# Editing a helical minibinder against a Natrialbaceae metal-dependent transcriptional regulator

A phenylalanine, the first of an adjacent pair in one of the target's helices, stood out at the site examined here, among leucines, valines and a few polar side chains. The target was a metal-dependent transcriptional regulator from Natrialbaceae, possibly a single domain of it, and the binder was a 72-residue, two-helix miniprotein.

Target sequence: MTDASQYLLVCYLAAEDGAESVSPGYVADELDRSPAVATETLQRLAEEGYLTYEPYDGATLTASGRETAAELYESYAVLATFFRDILELEDPEREAMALAGSVSTLVTERVADTLLETEDADSVDVPARQSTTENR

Starting binder: SPSEESDARFRRFLEEIVEEMIEELYESAREKFREHGLSPEERAELIAEVRHYADQLRESFKRVARRRLARQ

Modelled complex:
């Protein structure tokens, strides 16, 4: 998937943390890009209608951009959980960010199904010490 | 034992998912080759990146699988 997906995800995650907007410098740092590339990418995404971008105010997702980013976030969250809890990668959020736009919904749905069938579901109402495990 | 058979089934299932992810990463890279604009150096970089992620995923899968088997 394209670099655009990662930019939209960074904006989405920042908004979920309470940010009103994000600067090109913030995005560049999060994605390990140059500030010039980050600015150019944000401007292109603004031209495409995914966000508004003002040099002093930064980038803010539009309704369309938020909808797109929310779909990407669903894949990201599933992948991050899988990488954190199942594969135990060192930086699961970073790896999930890198892959979210490249892995199809079919695979992410299958990953999500695996999470429901595994020990990761044990953090809900039912303790891990159920007399029968429904892992498979 | 039932615990060992459950872990073996989980290991096979996990391996299938990891390999599906890897295949989709390579397919995504091949789509970018078919798109305009990639130099030979850019193609090599993309393949190296995909190989790195694939190796990382496989190694993590193997580590998790070995640990679950050792837990009985």
């Amino acid at each position: 998937m394209t670099d655009a997906s990662q930019y939209l995800l960074v904006c989405y995650l920042a908004a979920e943390d309470g940010a009103e907007s994000v600067s090109p410098g913030y995005v560049a740092d999060e994605l390990d890009r140059s500030p010039a590339v980050a600015t150019e990418t944000l401007q292109r995404l603004a031209e495409e209608g995914y966000l508004t971008y003002e040099p002093y105010d930064g980038a803010t997702l539009t309704a369309s951009g938020r909808e797109t980013a929310a779909e990407l976030y669903e894949s990201y969250a599933v992948l991050a959980t899988f990488f954190r809890d199942i594969l135990e990668l060192e930086d699961p959020e970073r790896e999930a960010m890198a892959l979210a736009g490249s892995v199809s919904t079919l695979v992410t749905e299958r990953v999500a199904d695996t999470l429901l069938e595994t020990e990761d579901a044990d953090s809900v109402d039912v303790p891990a010490r159920q007399s029968t495990t429904e892992n498979r | 034992s039932p615990s060992e058979e459950s872990d073996a089934r989980f290991r096979r299932f996990l391996e299938e998912i990891v390999e599906e992810m890897i295949e989709e990463l390579y397919e995504s890279a091949r789509e970018k080759f078919r798109e305009h604009g990639l130099s030979p150096e850019e193609r090599a970089e993309l393949i190296a990146e995909v190989r790195h992620y694939a190796d990382q995923l496989r190694e993590s899968f193997k580590r998790v699988a070995r640990r679950r088997l050792a837990r009985q």

All structures were predicted, and every outcome came from a computed interface score with no experiment behind it. Each candidate was built from the best design so far and compared with it. The starting binder could not be placed on the target with confidence.

## Candidate 1: F10R and S60V

Predicted affinity fell with F10R and S60V. The first edit exchanged an aromatic ring for a positive charge in binder helix 1, and the second replaced a small hydroxyl side chain with a branched, nonpolar one in helix 2. Neither design docked reliably, so no contacts could explain the drop.

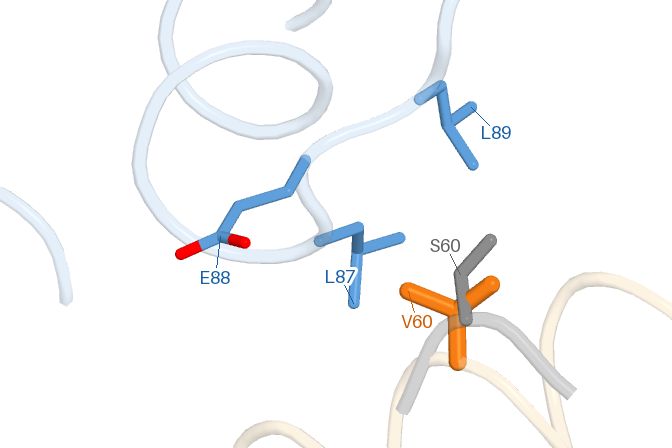
S60V near target Leu87, Glu88 and Leu89, with the old side chain gray, the new one orange and target residues blue, as in all close-ups. Each close-up shows one of several predicted models, with close polar atoms joined by dashes; the text follows the consensus of the predictions, so the two can differ.

## Candidate 2: E24Q

E24Q left predicted affinity about level. It removed a negative charge from helix 1 while keeping the side chain's length. The binder's placement stayed uncertain, and the edit was not kept.

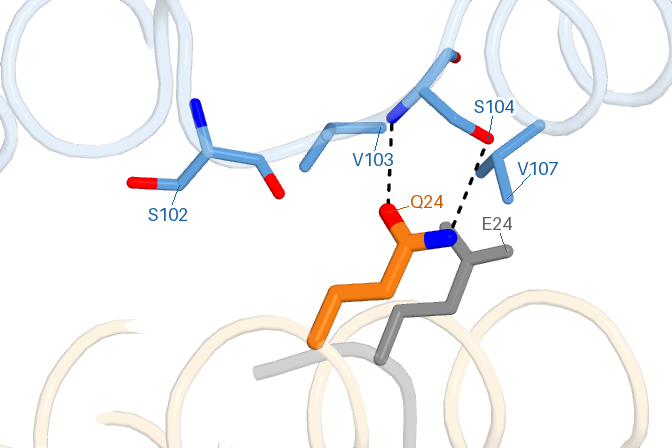
E24Q beside target Ser102, Val103, Ser104 and Val107.

## Candidate 3: L25I and L57Q

The pairing of L25I and L57Q was inferior by the score. One leucine in each helix changed, becoming a beta-branched isomer in helix 1 and a polar amide in helix 2. Losing nonpolar surface may have mattered, but there was no dependable pose to test that idea.

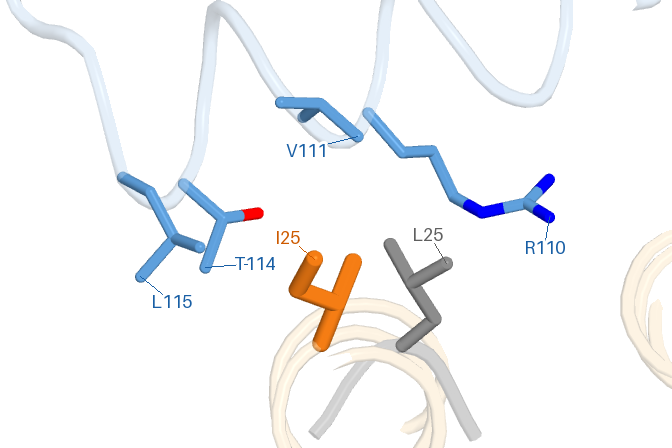
L25I with target Arg110, Val111, Thr114 and Leu115, the old binder overlaid on the new pose.

## Candidate 4: S28P and K32E

With S28P and K32E, predicted affinity fell. Both lay in helix 1, where proline would remove a backbone hydrogen-bond donor and glutamate reversed a charge. Helix distortion was a plausible cost, though the binder remained undocked and the edits could not be separated.

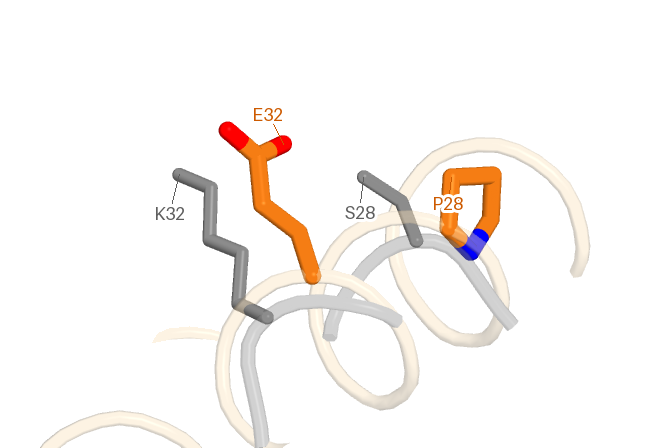
S28P and K32E, the old binder overlaid on the new pose, with no target residue near enough to draw.

## Candidate 5: R68Y

R68Y lowered predicted affinity. It put an aromatic ring in place of a flexible, charged side chain near the end of helix 2. No trustworthy interface appeared, and the loss went unexplained.

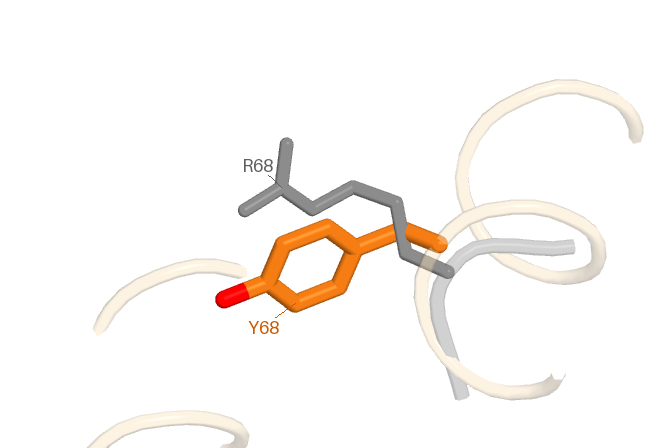
R68Y, the old binder overlaid on the new pose, with no target residue within drawing range.

## Candidate 6: R9W and F10V

Together, R9W and F10V were inferior by the score. Early in helix 1, one position gained a bulky ring while its neighbor lost one. Shifting the aromatic bulk produced no convincing pose from which to read a cause.

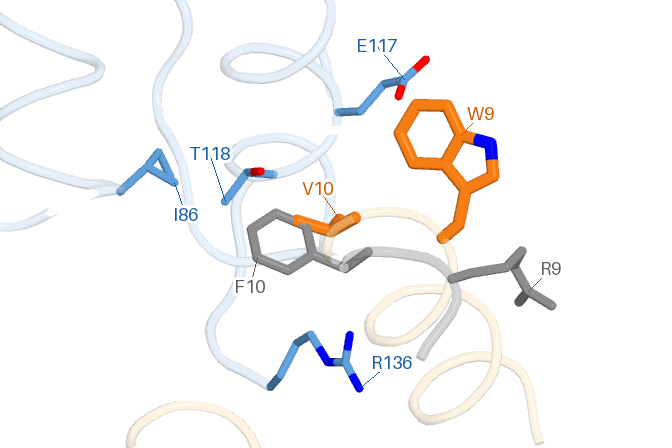
R9W and F10V with target Ile86, Glu117, Thr118 and Arg136.

## Candidate 7: E24W and L25T

Predicted affinity dropped under E24W and L25T. These edits made one helix 1 position large and aromatic, and the next smaller and more polar. Placement was again unresolved, and the starting binder remained the best design so far.

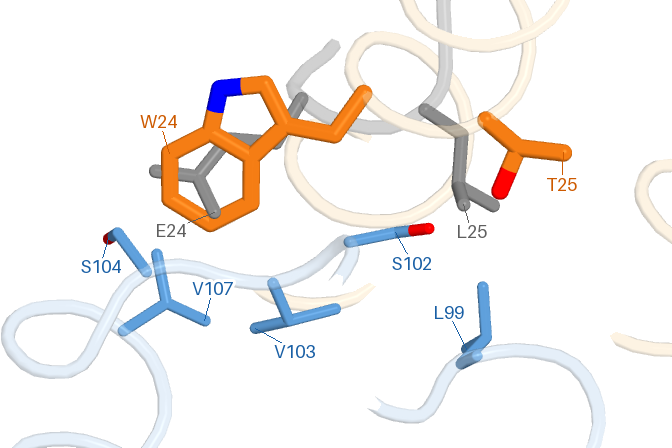
E24W and L25T near target Leu99, Ser102, Val103, Ser104 and Val107.

## Candidate 8: F61R

F61R raised predicted affinity sharply. The binder now had a confident pose, yet its new Arg61, in helix 2, only grazed target Leu87. So light a contact could hardly explain the gain; removing the phenylalanine may instead have changed how the helices fitted together or which face they presented.

In this pose, binder Leu14 and Met21 met the target's hydrophobic patch around Phe82, and binder Glu24 hydrogen-bonded to target Ser104. F61R was carried forward.

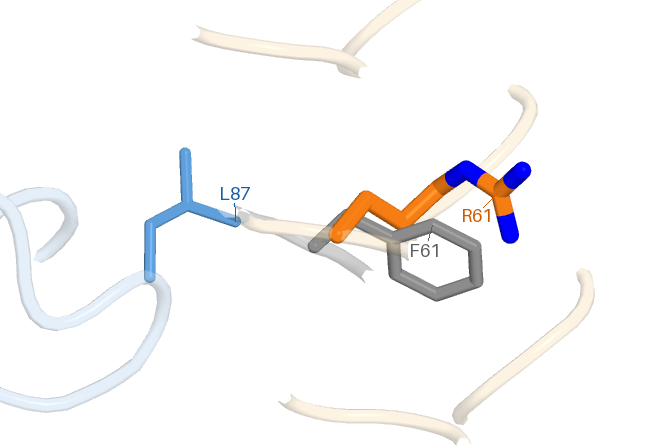
F61R next to target Leu87.

## Candidate 9: E24N and S60V

E24N with S60V was far inferior by the score. Binder Glu24 had hydrogen-bonded to both the backbone and side chain of target Ser104, while binder Ser60 had rested against target Leu87. After the edits, the pose was no longer reliable. A neutral amide may have accepted those bonds less well, or valine may have crowded Leu87, but the pair left both possibilities open.

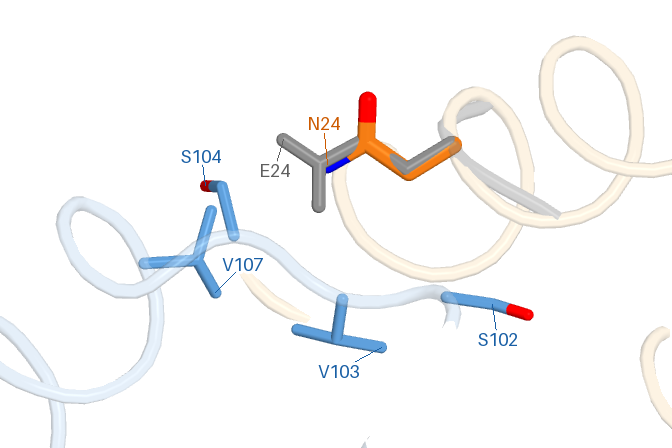
E24N with target Ser102, Val103, Ser104 and Val107, the variant overlaid on the earlier design's pose.

## Candidate 10: L14N and M21H

Predicted affinity fell steeply with L14N and M21H. In helix 1, Leu14 had touched target Phe82, Ile86 and Leu87, and Met21 had reached target Phe82, Phe83, Val103 and Val107. The variant lost its defined placement. Both edits brought polar groups to a greasy surface, probably giving up water without finding hydrogen-bond partners.

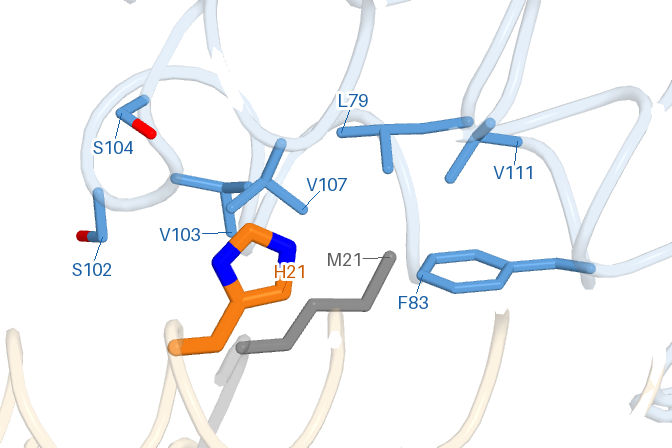
M21H among target Leu79, Phe83, Ser102, Val103, Ser104, Val107 and Val111, the variant overlaid on the earlier design's pose.

## Candidate 11: E24D and S60A

E24D and S60A brought a large rise in predicted affinity. The shorter Asp24 kept the hydrogen bonds to target Ser104 and added contact with target Val103, while Ala60 stayed against target Leu87. Binder Leu25 and Ser28 gained contact with target Ser102, and binder Tyr53 lost its contact with target Glu95.

The shorter acid may have drawn helix 1 closer to the target's loop, and alanine plausibly suited both its helix and the neighboring leucine. Neither edit could take the credit alone, and both were kept.

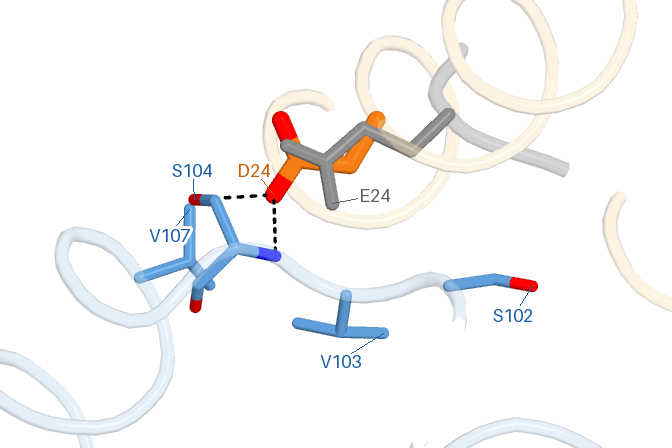
E24D beside target Ser102, Val103, Ser104 and Val107.

## Candidate 12: M21Y

M21Y alone made the design far inferior by the score. Binder Met21 had nestled among target Leu79, Phe82, Phe83 and Val107, whereas the tyrosine variant had no credible docking. A rigid ring with a polar tip probably fitted this hollow poorly, consistent with the earlier loss involving histidine.

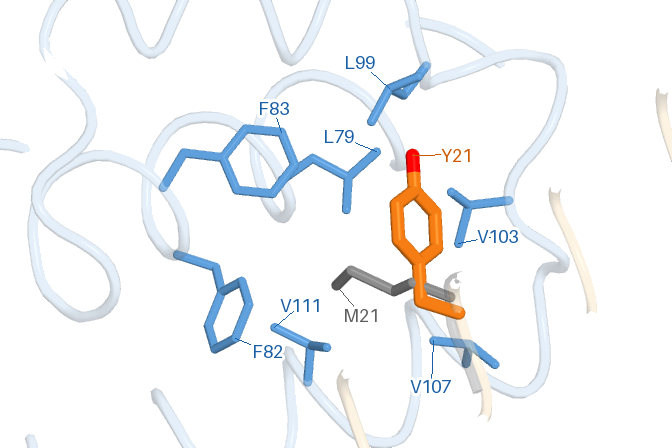
M21Y among target Leu79, Phe82, Phe83, Leu99, Val103, Val107 and Val111, the variant overlaid on the earlier design's pose.

## Candidate 13: E49M and A60H

Under E49M and A60H, predicted affinity fell a long way. In helix 2, Glu49 had lain against target Met1 and Ala60 against target Leu87, and the edited binder could no longer be positioned confidently. Histidine may have been too large for the space beside Leu87, although the methionine's share was unknown.

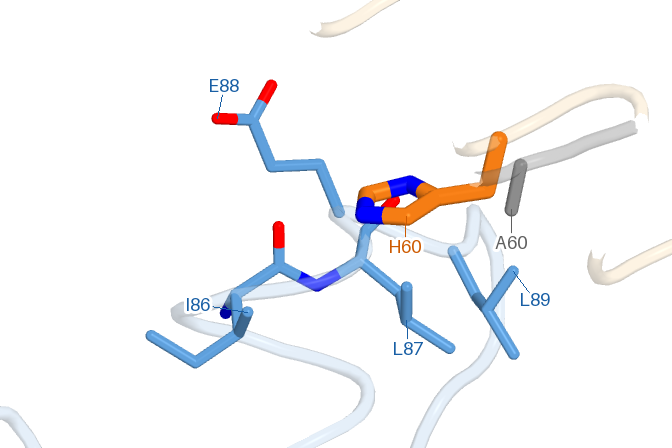
A60H near target Ile86, Leu87, Glu88 and Leu89, the variant overlaid on the earlier design's pose.

## Candidate 14: D24P

D24P cut predicted affinity heavily. Binder Asp24 had touched target Val103 and hydrogen-bonded to Ser104, and with proline the pose dissolved into uncertainty. Proline's side chain could not form those bonds and may also have kinked helix 1.

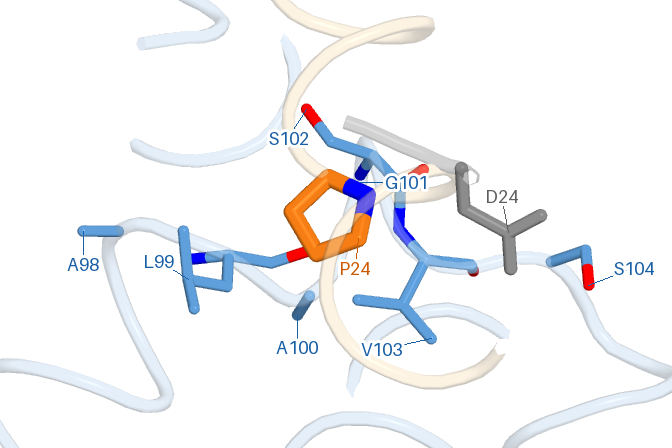
D24P with the target stretch from Ala98 to Ser104, the variant overlaid on the earlier design's pose.

## Candidate 15: E49S and R67P

E49S combined with R67P was inferior by the score. Binder Glu49 had touched target Met1, and binder Arg67 had formed a salt bridge with target Glu88; neither replacement held a consistent contact. Binder Val18 also left target Leu87. The missing charge pair and a proline in helix 2 were plausible causes, though neither edit was tested alone.

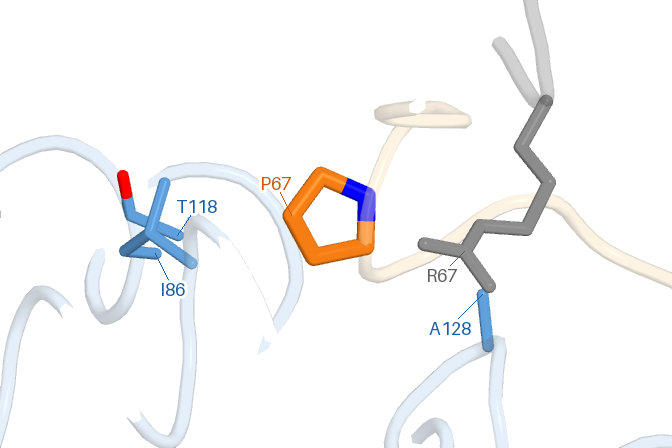
R67P with target Ile86, Thr118 and Ala128, the old binder overlaid on the new pose.

## Candidate 16: L46I

Predicted affinity was essentially unchanged by L46I. In helix 2, Leu46 had only brushed target Met1, and isoleucine made no lasting contact. This peripheral position apparently contributed little, and leucine stayed.

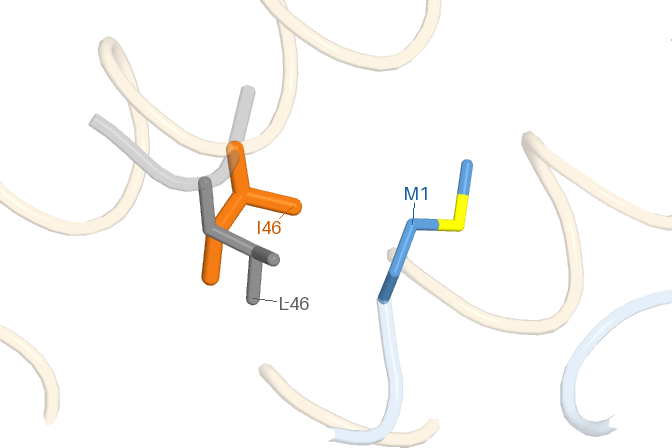
L46I near target Met1.

## Candidate 17: I17W

I17W sent predicted affinity sharply down. Ile17, in helix 1, had sat against target Phe82, Arg110 and Val111, and the tryptophan variant had no secure placement. The much larger ring probably overfilled that space, however hydrophobic it was.

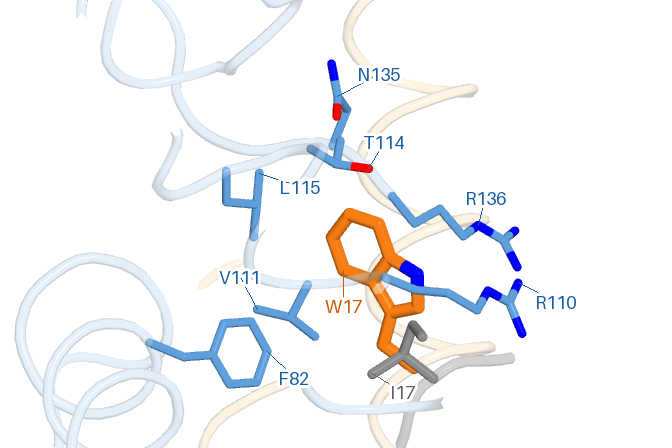
I17W with target Phe82, Arg110, Val111, Thr114, Leu115, Asn135 and Arg136.

## Candidate 18: F13D and M21I

F13D with M21I was superior by the score. Asp13 touched target Thr114, as Phe13 had. Ile21 kept target Phe82 and picked up Val103, giving up methionine's contacts with Leu79, Phe83 and Val107.

Elsewhere, binder Phe10 reached target Leu115, and binder Ile17 traded Phe82 for Thr114 and Leu115. Binder Leu14 and Val18 lost contact with target Leu87. Helix 1 seemed to have settled toward the target helix bearing Leu115, perhaps helped by more compact side chains. The edits were kept together, their separate effects unknown.

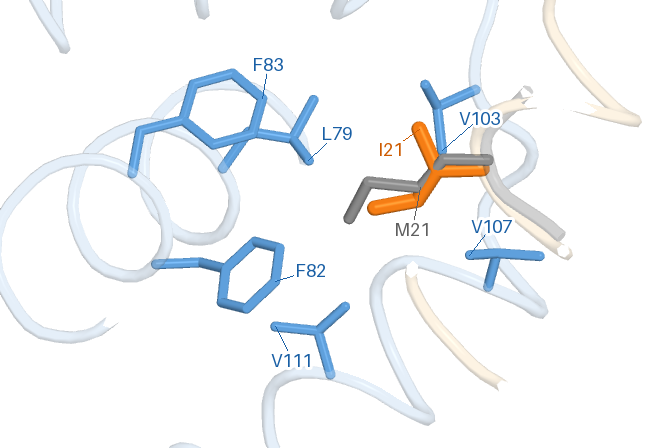
M21I among target Leu79, Phe82, Phe83, Val103, Val107 and Val111.

## The resulting design

Candidate 18 was the best overall, carrying F13D, M21I, E24D, S60A and F61R. It had a confidently predicted interface and was far superior to the starting binder by the score.

Final binder: SPSEESDARFRRDLEEIVEEIIEDLYESAREKFREHGLSPEERAELIAEVRHYADQLREARKRVARRRLARQ

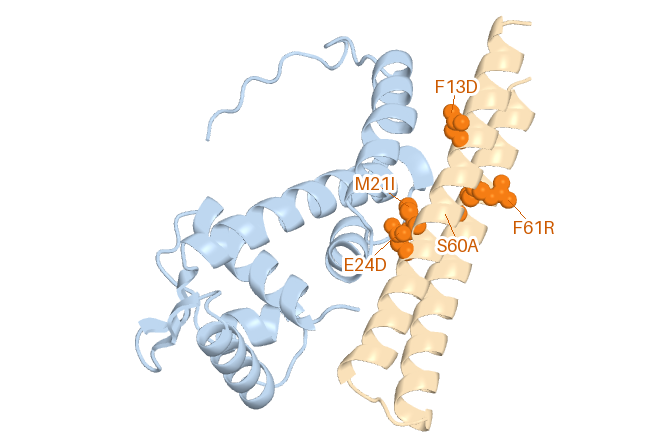
The whole final complex, with the target pale blue, the binder pale orange and side chains that differ from the start as orange spheres.

## What the predictions favored

The predictions favored a hydrophobic center built from medium-sized aliphatic side chains. Binder Leu14 and Ile21 covered target Phe82, and binder Ile17 lay against target Arg110, Val111, Thr114 and Leu115. Around them, binder Phe10 met target Leu115, Leu25 and Tyr53 met target Leu99, and Leu57 met target Phe83. Binder Ala60 and Val64 flanked target Leu87, with position 60 faring best when small.

Polar contacts lined the edges. The preferred designs had an acid at binder position 24, ultimately aspartate, hydrogen-bonded to target Ser104. Binder Ser28 bonded to target Ser102, and Arg63 to the backbone of target Leu87. Salt bridges joined binder Glu16 and Glu20 to target Arg110, and binder Arg67 to target Glu88, although several of these residues were never varied. At binder position 61, arginine was strongly preferred to phenylalanine despite making little contact.

The clearest things to avoid were tryptophan at binder position 17, tyrosine at 21 and proline at 24. On the weaker evidence of paired edits, the predictions also disfavored polar residues at 14 and 21, valine or histidine at 60, and prolines elsewhere in the helices.